# Interface edits in an antibody Fv modelled against a TusA-related sulfurtransferase

The target was a TusA-related sulfurtransferase from Bacillota, with the sequence: MTKQEFLKKIDTDKLNIGEYIIILDKLSDAPLVLGCVYDQGVWNVYETRERGGHFIIKKIDNEDEAFDYFYKIVLSQHNRLNN

The starting Fv, numbered sequentially along each chain, was: VH: QVQLQQSGPRLVRPSQTLSLTCAISGDSITNSDSTWSWIRQSPSRGLEWLGRTLYYYSFANDYAVSVKSRITVNPDTSRNQFTLQLNSVTPEDTALYYCARSGVWENAEGFDYWGQGTLVTVSS VL: QSALTQPASVSGSPGQSITISCTGTSSDVLFIDEVSWYQQHPDKAPKVLLYDASKRPSGVSSRFSGSKSGNTASLTISGLQAEDQADYHCSSDDGLRIYVFGGGTKLTVL

Computed backbone of the complex, before any changes:
Amino acid sequence: MTKQEFLKKIDTDKLNIGEYIIILDKLSDAPLVLGCVYDQGVWNVYETRERGGHFIIKKIDNEDEAFDYFYKIVLSQHNRLNN
Amino acid sequence: QVQLQQSGPRLVRPSQTLSLTCAISGDSITNSDSTWSWIRQSPSRGLEWLGRTLYYYSFANDYAVSVKSRITVNPDTSRNQFTLQLNSVTPEDTALYYCARSGVWENAEGFDYWGQGTLVTVSS
Amino acid sequence: QSALTQPASVSGSPGQSITISCTGTSSDVLFIDEVSWYQQHPDKAPKVLLYDASKRPSGVSSRFSGSKSGNTASLTISGLQAEDQADYHCSSDDGLRIYVFGGGTKLTVL
């Protein structure tokens, strides 16, 4: 899915990710972020934890693949909080 | 050449705490490109990943749902090692325990280095 | 019950090819594209054969190959040899925190 399709899907699905926020425009070091951003020629899927600092989960060349992957990451966070 | 050397008792009584140590050579517990896991193996359940510690700005821990209420993984930077503590053990915790290393993101090639294994028996 | 299902056993003759499957069986999000495969001989620790479904670490024979389709990853061993007789395990993760192993497959070389 494209970045715009991802944003629409997240709005519709209303997944519970707790105090985490989604950031799509930068590699943020703020606490409790799930992110997917184009940086240095590649899509970076990343997270931060309670103490901050980004941790790259995966680097993906193709936008549609990156946002498909990132949606699964958001879903994994939702599942972890509801178990 | 990364090597993982395990140590700890092989017999633990029910309700006590299982405690094992994994000493690292050829890599560092604070290497942000590595994660450090405990994995156990039993005939009834096969291989089970129990938990890990990793260093990225600070130490973070992740634990399997099945044991998260009883497990702690403790890094020790001064000795370049990490420990498993599993509280309130039962005979079902009898298994061969391994420590293992995995890389992160592009360095993640599975669990590429393993300790020698420690058979822990939980029995009266 | 593992979230990854493997056949309990497979067998083959020297020189043949065999395939071992690893199928996601849980409602949990497991990334089948990130399956790793391990070989384990008796009394030895597991050794990684493949990662990211099909990639080989340095030093692993090209006789070991991997593929994926839908919710199933497969390990193929070509040119089967007596030393390939071992247990084979798959693993996957949820992309964030949790790793899971399959139940293991015993390969017998006849």
């Amino acid at each position: 899915m494209t970045k715009q399709e991802f944003l629409k899907k997240i709005d519709t699905d209303k997944l519970n990710i707790g105090e985490y926020i989604i950031i799509l425009d930068k590699l943020s070091d703020a606490p409790l972020v799930l992110g997917c951003v184009y940086d240095q020629g590649v899509w970076n899927v990343y997270e931060t934890r309670e103490r901050g600092g980004h941790f790259i989960i995966k680097k993906i060349d193709n936008e549609d693949e990156a946002f498909d992957y990132f949606y699964k990451i958001v879903l994994s966070q939702h599942n972890r909080l509801n178990n | 050449q990364v090597q993982l050397q395990q140590s700890g008792p092989r017999l633990v009584r029910p309700s006590q705490t299982l405690s094992l140590t994994c000493a690292i050579s050829g890599d560092s517990i604070t290497n942000s490109d590595s994660t450090w896991s405990w994995i156990r193996q039993s005939p009834s359940r096969g291989l089970e990943w129990l938990g890990r510690t990793l260093y990225y700005y600070s130490f973070a821990n992740d634990y399997a749902v099945s044991v998260k209420s009883r497990i702690t993984v403790n890094p020790d930077t001064s000795r370049n090692q990490f420990t498993l503590q599993l509280n309130s053990v039962t005979p079902e915790d009898t298994a061969l325990y391994y420590c293992a290393r995995s890389g992160v993101w592009e360095n993640a090639e599975g669990f590429d280095y393993w300790g020698q294994g420690t058979l822990v028996t939980v029995s009266s | 019950q593992s979230a990854l299902t493997q056949p309990a056993s497979v067998s083959g003759s020297p020189g043949q090819s065999i395939t071992i499957s690893c199928t996601g069986t849980s409602s949990d999000v497991l990334f089948i594209d990130e399956v790793s495969w391990y070989q384990q001989h008796p009394d030895k620790a597991p050794k990684v054969l493949l990662y990211d479904a099909s990639k080989r670490p340095s030093g692993v024979s090209s006789r070991f190959s991997g593929s994926k389709s839908g919710n199933t990853a497969s390990l193929t061993i070509s040119g089967l040899q007596a030393e390939d007789q071992a247990d084979y395990h798959c693993s996957s993760d949820d992309g964030l925190r949790i790793y899971v192993f399959g139940g293991g497959t015993k390969l017998t070389v006849l």

Every structure and binding outcome described here was predicted by computation, and none was measured.

## The light-chain loops and CDR-H2

The first step changed light-chain aspartate 94 to alanine and gave a far poorer predicted binder. Asp94, in CDR-L3, had hydrogen-bonded through its backbone to Ser76 on a target helix, whereas the variant could not be placed reliably. Alanine retains that backbone, so the contact alone did not explain the loss.

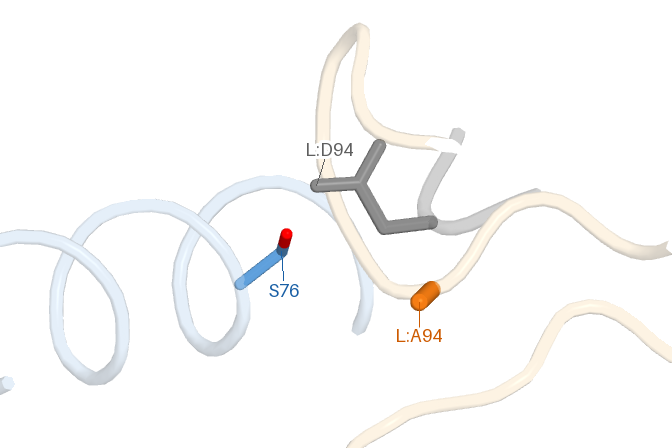
Light-chain aspartate 94 to alanine beside target Ser76, with the old side chain gray, the new one orange and the target blue. Throughout, dashed lines are the polar contacts of just the one model drawn; the discussion ignores those that don't recur across predictions.

Editing heavy-chain tyrosine 57 to phenylalanine left predicted binding about the same. Either ring at this CDR-H2 position rested against target Gly53, suggesting that the hydroxyl contributed little. The starting design remained the incumbent.

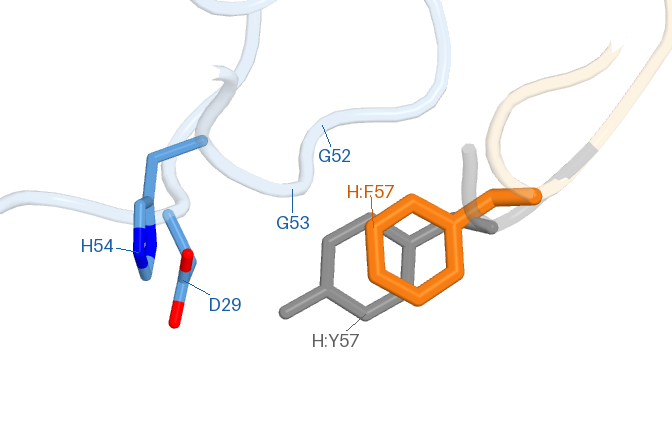
Heavy-chain tyrosine 57 to phenylalanine, with target Asp29, Gly52, Gly53 and His54.

Changing light-chain phenylalanine 31 to glycine made a much poorer predicted binder. The CDR-L1 ring had lain against Tyr69, Lys72 and Ile73 of the target helix, and without it no dependable binding arrangement emerged. Glycine presumably left this largely nonpolar patch uncovered.

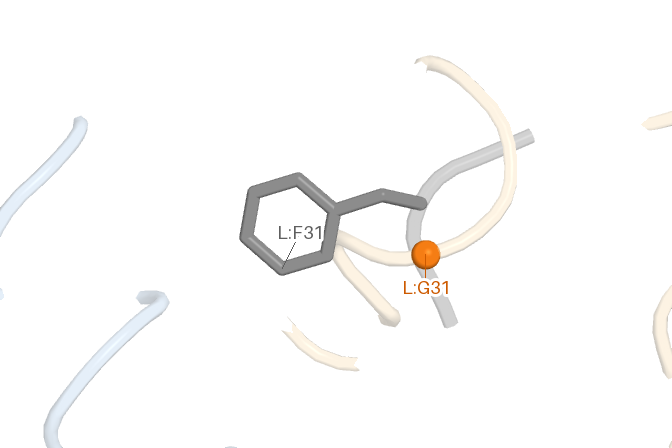
Light-chain phenylalanine 31 to glycine, with the old binder laid onto the new pose.

Heavy-chain serine 58 to arginine yielded a comparable predicted binder and was not retained. Serine had only grazed target Arg51, while arginine hydrogen-bonded to the backbone of target Gly52 and leaned on Phe55. Losses elsewhere, including the contact of heavy-chain Val104 with that same phenylalanine, may have offset these gains.

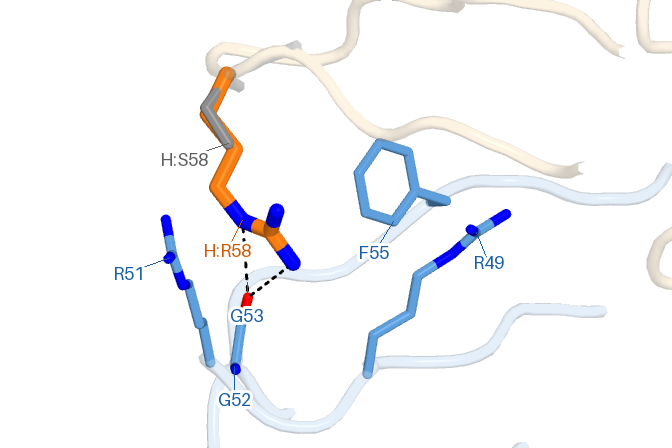
Heavy-chain serine 58 to arginine, with target Arg49, Arg51, Gly52, Gly53 and Phe55, and the old binder laid onto the new pose.

The step from light-chain glycine 95 to valine produced a far poorer predicted binder. Gly95 had sat just within reach of target Ile57, Tyr69 and Ile73, and the variant had no well-defined placement. A branched side chain may have crowded this space or distorted CDR-L3.

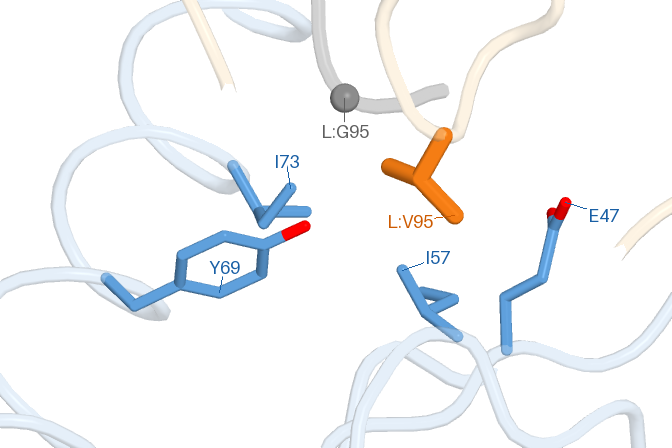
Light-chain glycine 95 to valine, with target Glu47, Ile57, Tyr69 and Ile73.

## The CDR3 loops and their neighbours

With heavy-chain glutamate 106 changed to lysine, the Fv was a better predicted binder and became the incumbent. The CDR-H3 glutamate had brushed target Lys59, and the lysine made equally marginal contact with target Ile57 and Tyr69. These contacts did not explain why reversing the charge helped.

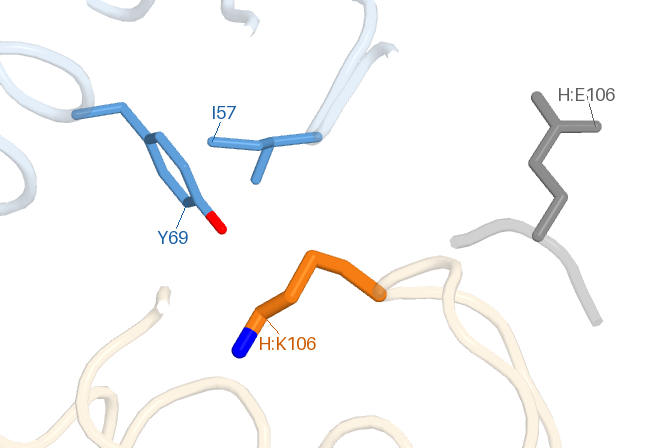
Heavy-chain glutamate 106 to lysine, with target Ile57 and Tyr69, and the old binder laid onto the new pose.

Editing light-chain arginine 97 to glycine gave a better predicted binder, which replaced the incumbent. Arginine had formed a hydrogen bond with target Tyr20 and a salt bridge with Glu47, but had also pressed its positive charge against target Arg49 and Arg80. Glycine only skimmed Arg80, while the backbone of light-chain Leu96 gained hydrogen bonds to both arginines and light-chain Ile98 settled against Arg80. Relief of repulsion, together with these new contacts, probably outweighed the lost bonds.

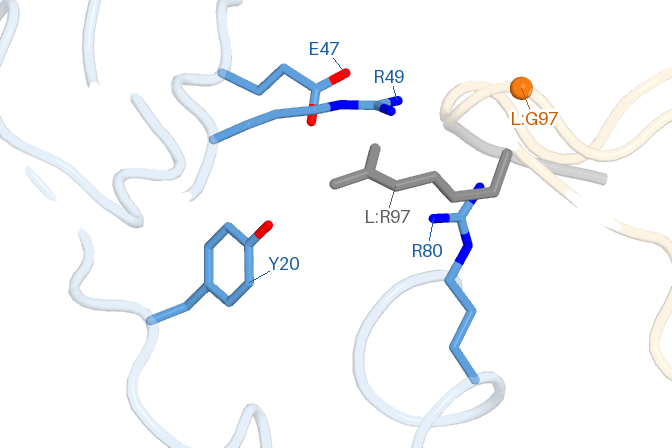
Light-chain arginine 97 to glycine, with target Tyr20, Glu47, Arg49 and Arg80.

The next step combined light-chain phenylalanine 31 to methionine with light-chain glycine 97 to tyrosine, and the result was a far poorer predicted binder. The ring covering target Tyr69, Lys72 and Ile73 was gone, bulk was added at a position that had faced target Arg80, and the complex became uncertain. Either edit, or both, could have been responsible.

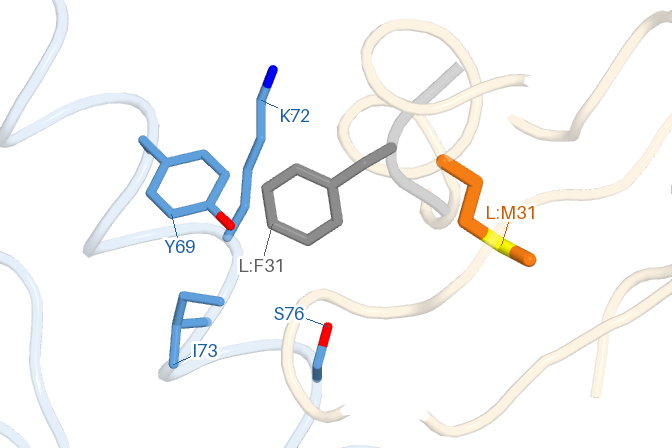
Light-chain phenylalanine 31 to methionine, with target Tyr69, Lys72, Ile73 and Ser76.

Light-chain glycine 95 to histidine made the Fv a much poorer predicted binder. Where glycine had scarcely reached target Ile57 and Ile73, histidine hydrogen-bonded to Tyr69 and lay against both Tyr69 and Ile73. However, light-chain Val29 and Leu30 lost their contacts with target Lys72, which now paired with light-chain Asp33. Accommodating the ring appeared to disturb the neighbouring CDR-L1.

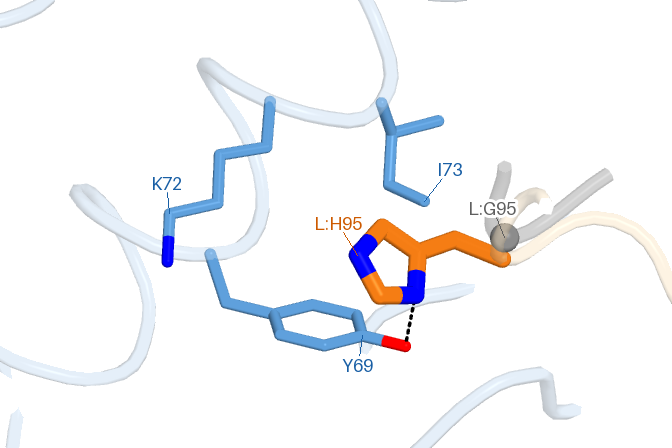
Light-chain glycine 95 to histidine, with target Tyr69, Lys72 and Ile73.

## CDR-H1, CDR-H2 and the helical face

Heavy-chain serine 32 to threonine and heavy-chain serine 58 to glutamate together gave a better predicted binder, and both edits passed into the incumbent. Position 32 had no persistent target contact before or after, and position 58 lost its faint contact with target Arg51. The Fv shifted, however, so that heavy-chain Asp33 formed a salt bridge with target Lys59, heavy-chain Tyr56 reached target Ile56, and heavy-chain Tyr57 moved from target Gly53 to His54. The benefit seemed indirect and could not be assigned to either edit.

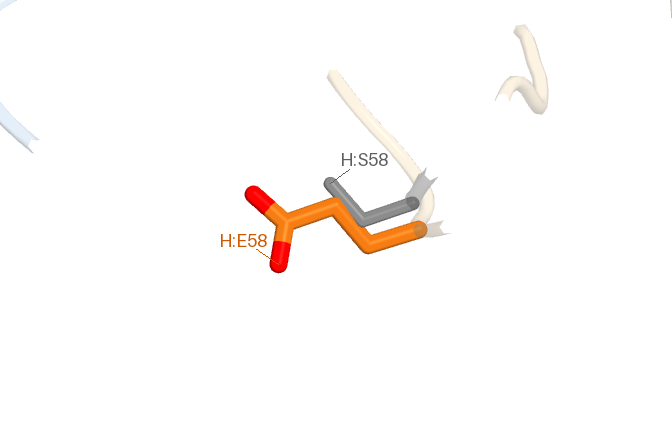
Heavy-chain serine 58 to glutamate, with the old binder laid onto the new pose.

Pairing heavy-chain asparagine 61 to aspartate with light-chain glycine 95 to leucine produced a poorer predicted binder. Position 61 kept its backbone hydrogen bond to target Arg49. Leucine replaced glycine's glancing contacts with packing against target Tyr69, Lys72 and Ile73, while light-chain Phe31 lost its hold on Tyr69 and Ile73. Competition for that patch was plausible and fitted the earlier results at position 95, although the two edits were not separated.

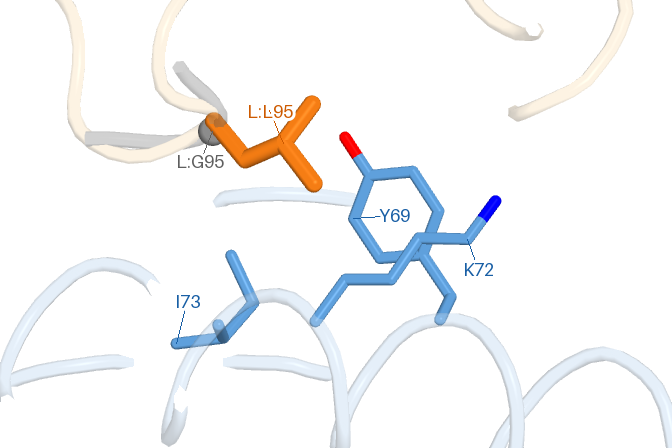
Light-chain glycine 95 to leucine, with target Tyr69, Lys72 and Ile73.

When light-chain phenylalanine 31 was changed to tyrosine, the Fv became a poorer predicted binder. Phenylalanine had covered target Tyr69, Lys72, Ile73 and Ser76, but tyrosine maintained no lasting contact. The added hydroxyl may have been too bulky for the site or too costly to remove from water.

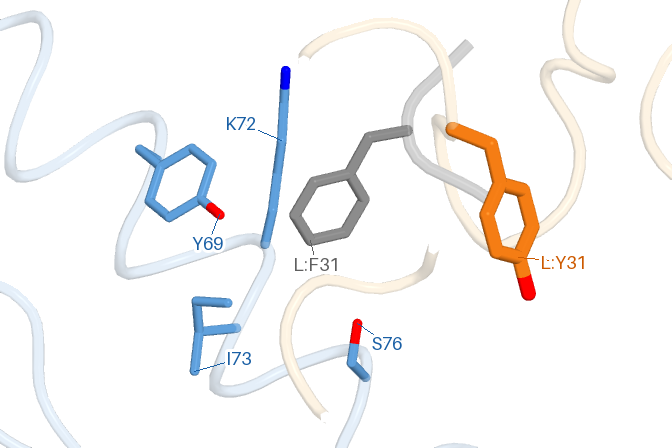
Light-chain phenylalanine 31 to tyrosine, with target Tyr69, Lys72, Ile73 and Ser76.

## The target strands and CDR-L3

Heavy-chain lysine 106 to proline gave a predicted binder on a par with the incumbent, which was kept. By this stage the lysine lay along target Lys58 and Ile60 and shared a backbone-to-backbone hydrogen bond with Lys59. Proline, which has no amide hydrogen and restricts loop shape, made no stable contact, and heavy-chain Asp33 and Val104 also lost their bonds to Lys59. A new salt bridge between heavy-chain Glu58 and target Arg51 may have helped compensate.

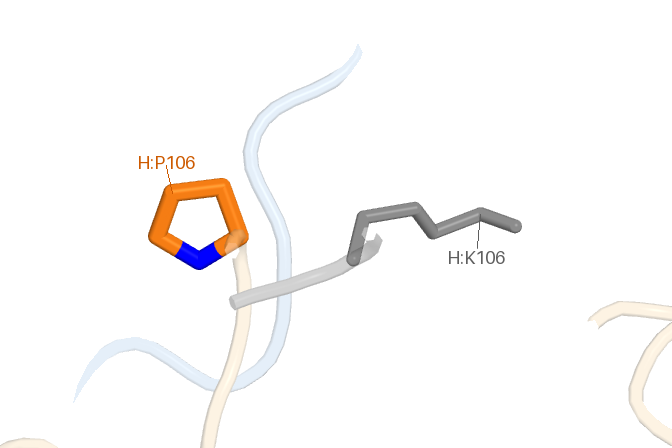
Heavy-chain lysine 106 to proline, with the old binder laid onto the new pose.

Changing light-chain aspartate 94 to tyrosine made neither a better nor a poorer predicted binder, so aspartate stayed. The backbone hydrogen bond to target Ser76 gave way to a slight contact with Arg80, while heavy-chain Thr32 gained hydrogen bonds to target Lys59. Neither the negative charge nor the Ser76 bond was therefore indispensable in this background. Why tyrosine was tolerated when alanine in the starting design was not remained unclear.

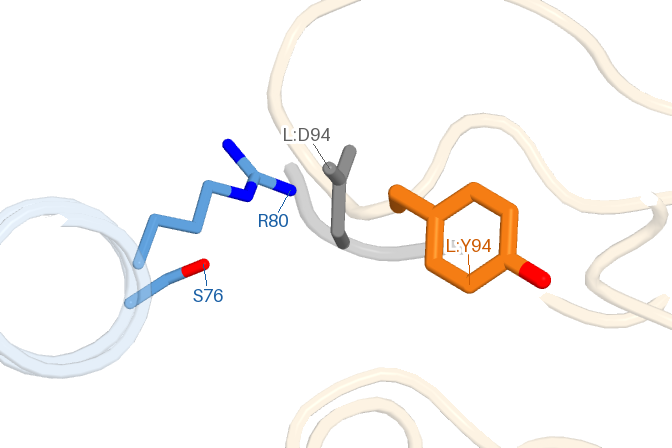
Light-chain aspartate 94 to tyrosine, with target Ser76 and Arg80.

Editing heavy-chain tyrosine 56 to phenylalanine resulted in a poorer predicted binder. The ring still met target His54 and Phe55 but no longer reached Ile56. The Fv also moved, breaking the bonds from heavy-chain Asp33 to target Lys59 and from heavy-chain Asn61 to target Arg49. The hydroxyl may have helped set the orientation, although it showed no hydrogen bond to the target.

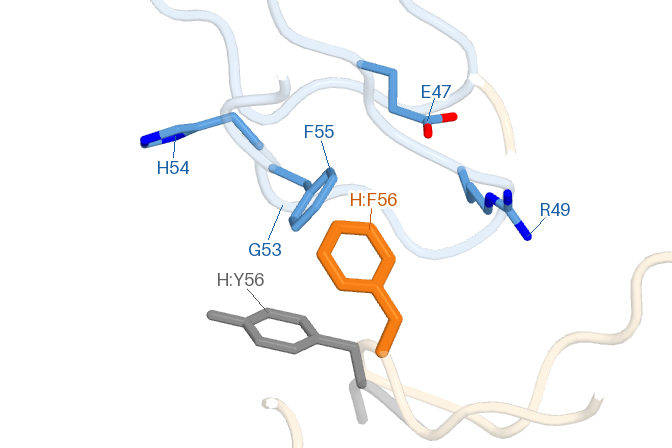
Heavy-chain tyrosine 56 to phenylalanine, with target Glu47, Arg49, Gly53, His54 and Phe55, and the old binder laid onto the new pose.

## The interface as a whole

The best design carried heavy-chain serine 32 to threonine, serine 58 to glutamate and glutamate 106 to lysine, together with light-chain arginine 97 to glycine. It was a far better predicted binder than the start, and its interface was modelled with confidence.

Its sequence was: VH: QVQLQQSGPRLVRPSQTLSLTCAISGDSITNTDSTWSWIRQSPSRGLEWLGRTLYYYEFANDYAVSVKSRITVNPDTSRNQFTLQLNSVTPEDTALYYCARSGVWKNAEGFDYWGQGTLVTVSS VL: QSALTQPASVSGSPGQSITISCTGTSSDVLFIDEVSWYQQHPDKAPKVLLYDASKRPSGVSSRFSGSKSGNTASLTISGLQAEDQADYHCSSDDGLGIYVFGGGTKLTVL

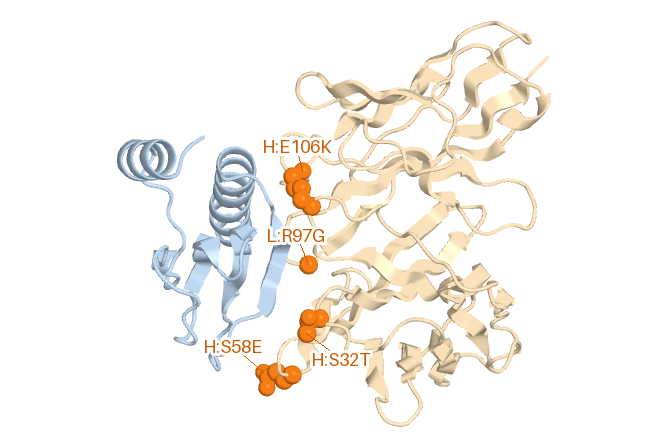
The whole final complex, with the target pale blue, the binder pale orange and the side chains that differ from the start as orange spheres.

Against the target helix, the predictions favored phenylalanine at light-chain 31, covering Tyr69, Lys72, Ile73 and Ser76, and glycine at light-chain 95. Light-chain Asp33 and Glu34 supplied acidic partners for target Lys72, and light-chain Leu96 added nonpolar packing. Near target Arg49 and Arg80, small, uncharged glycine was preferred to arginine at light-chain 97.

Along the target strands, the predictions favored tyrosine at heavy-chain 56, over His54, Phe55 and Ile56, whereas heavy-chain 57 accepted either tyrosine or phenylalanine. At heavy-chain 106, lysine was preferred to glutamate, and proline was tolerated. Heavy-chain Val104 and Trp105 lay against target Lys59, and heavy-chain Asp33 and Asp62 paired with target Lys59 and Arg49, respectively.

The predictions argued against replacing light-chain Phe31, enlarging light-chain Gly95, placing alanine at light-chain 94 or removing the hydroxyl of heavy-chain Tyr56. Added contacts at an edited position were a poor guide to predicted binding when they came at the expense of contacts nearby.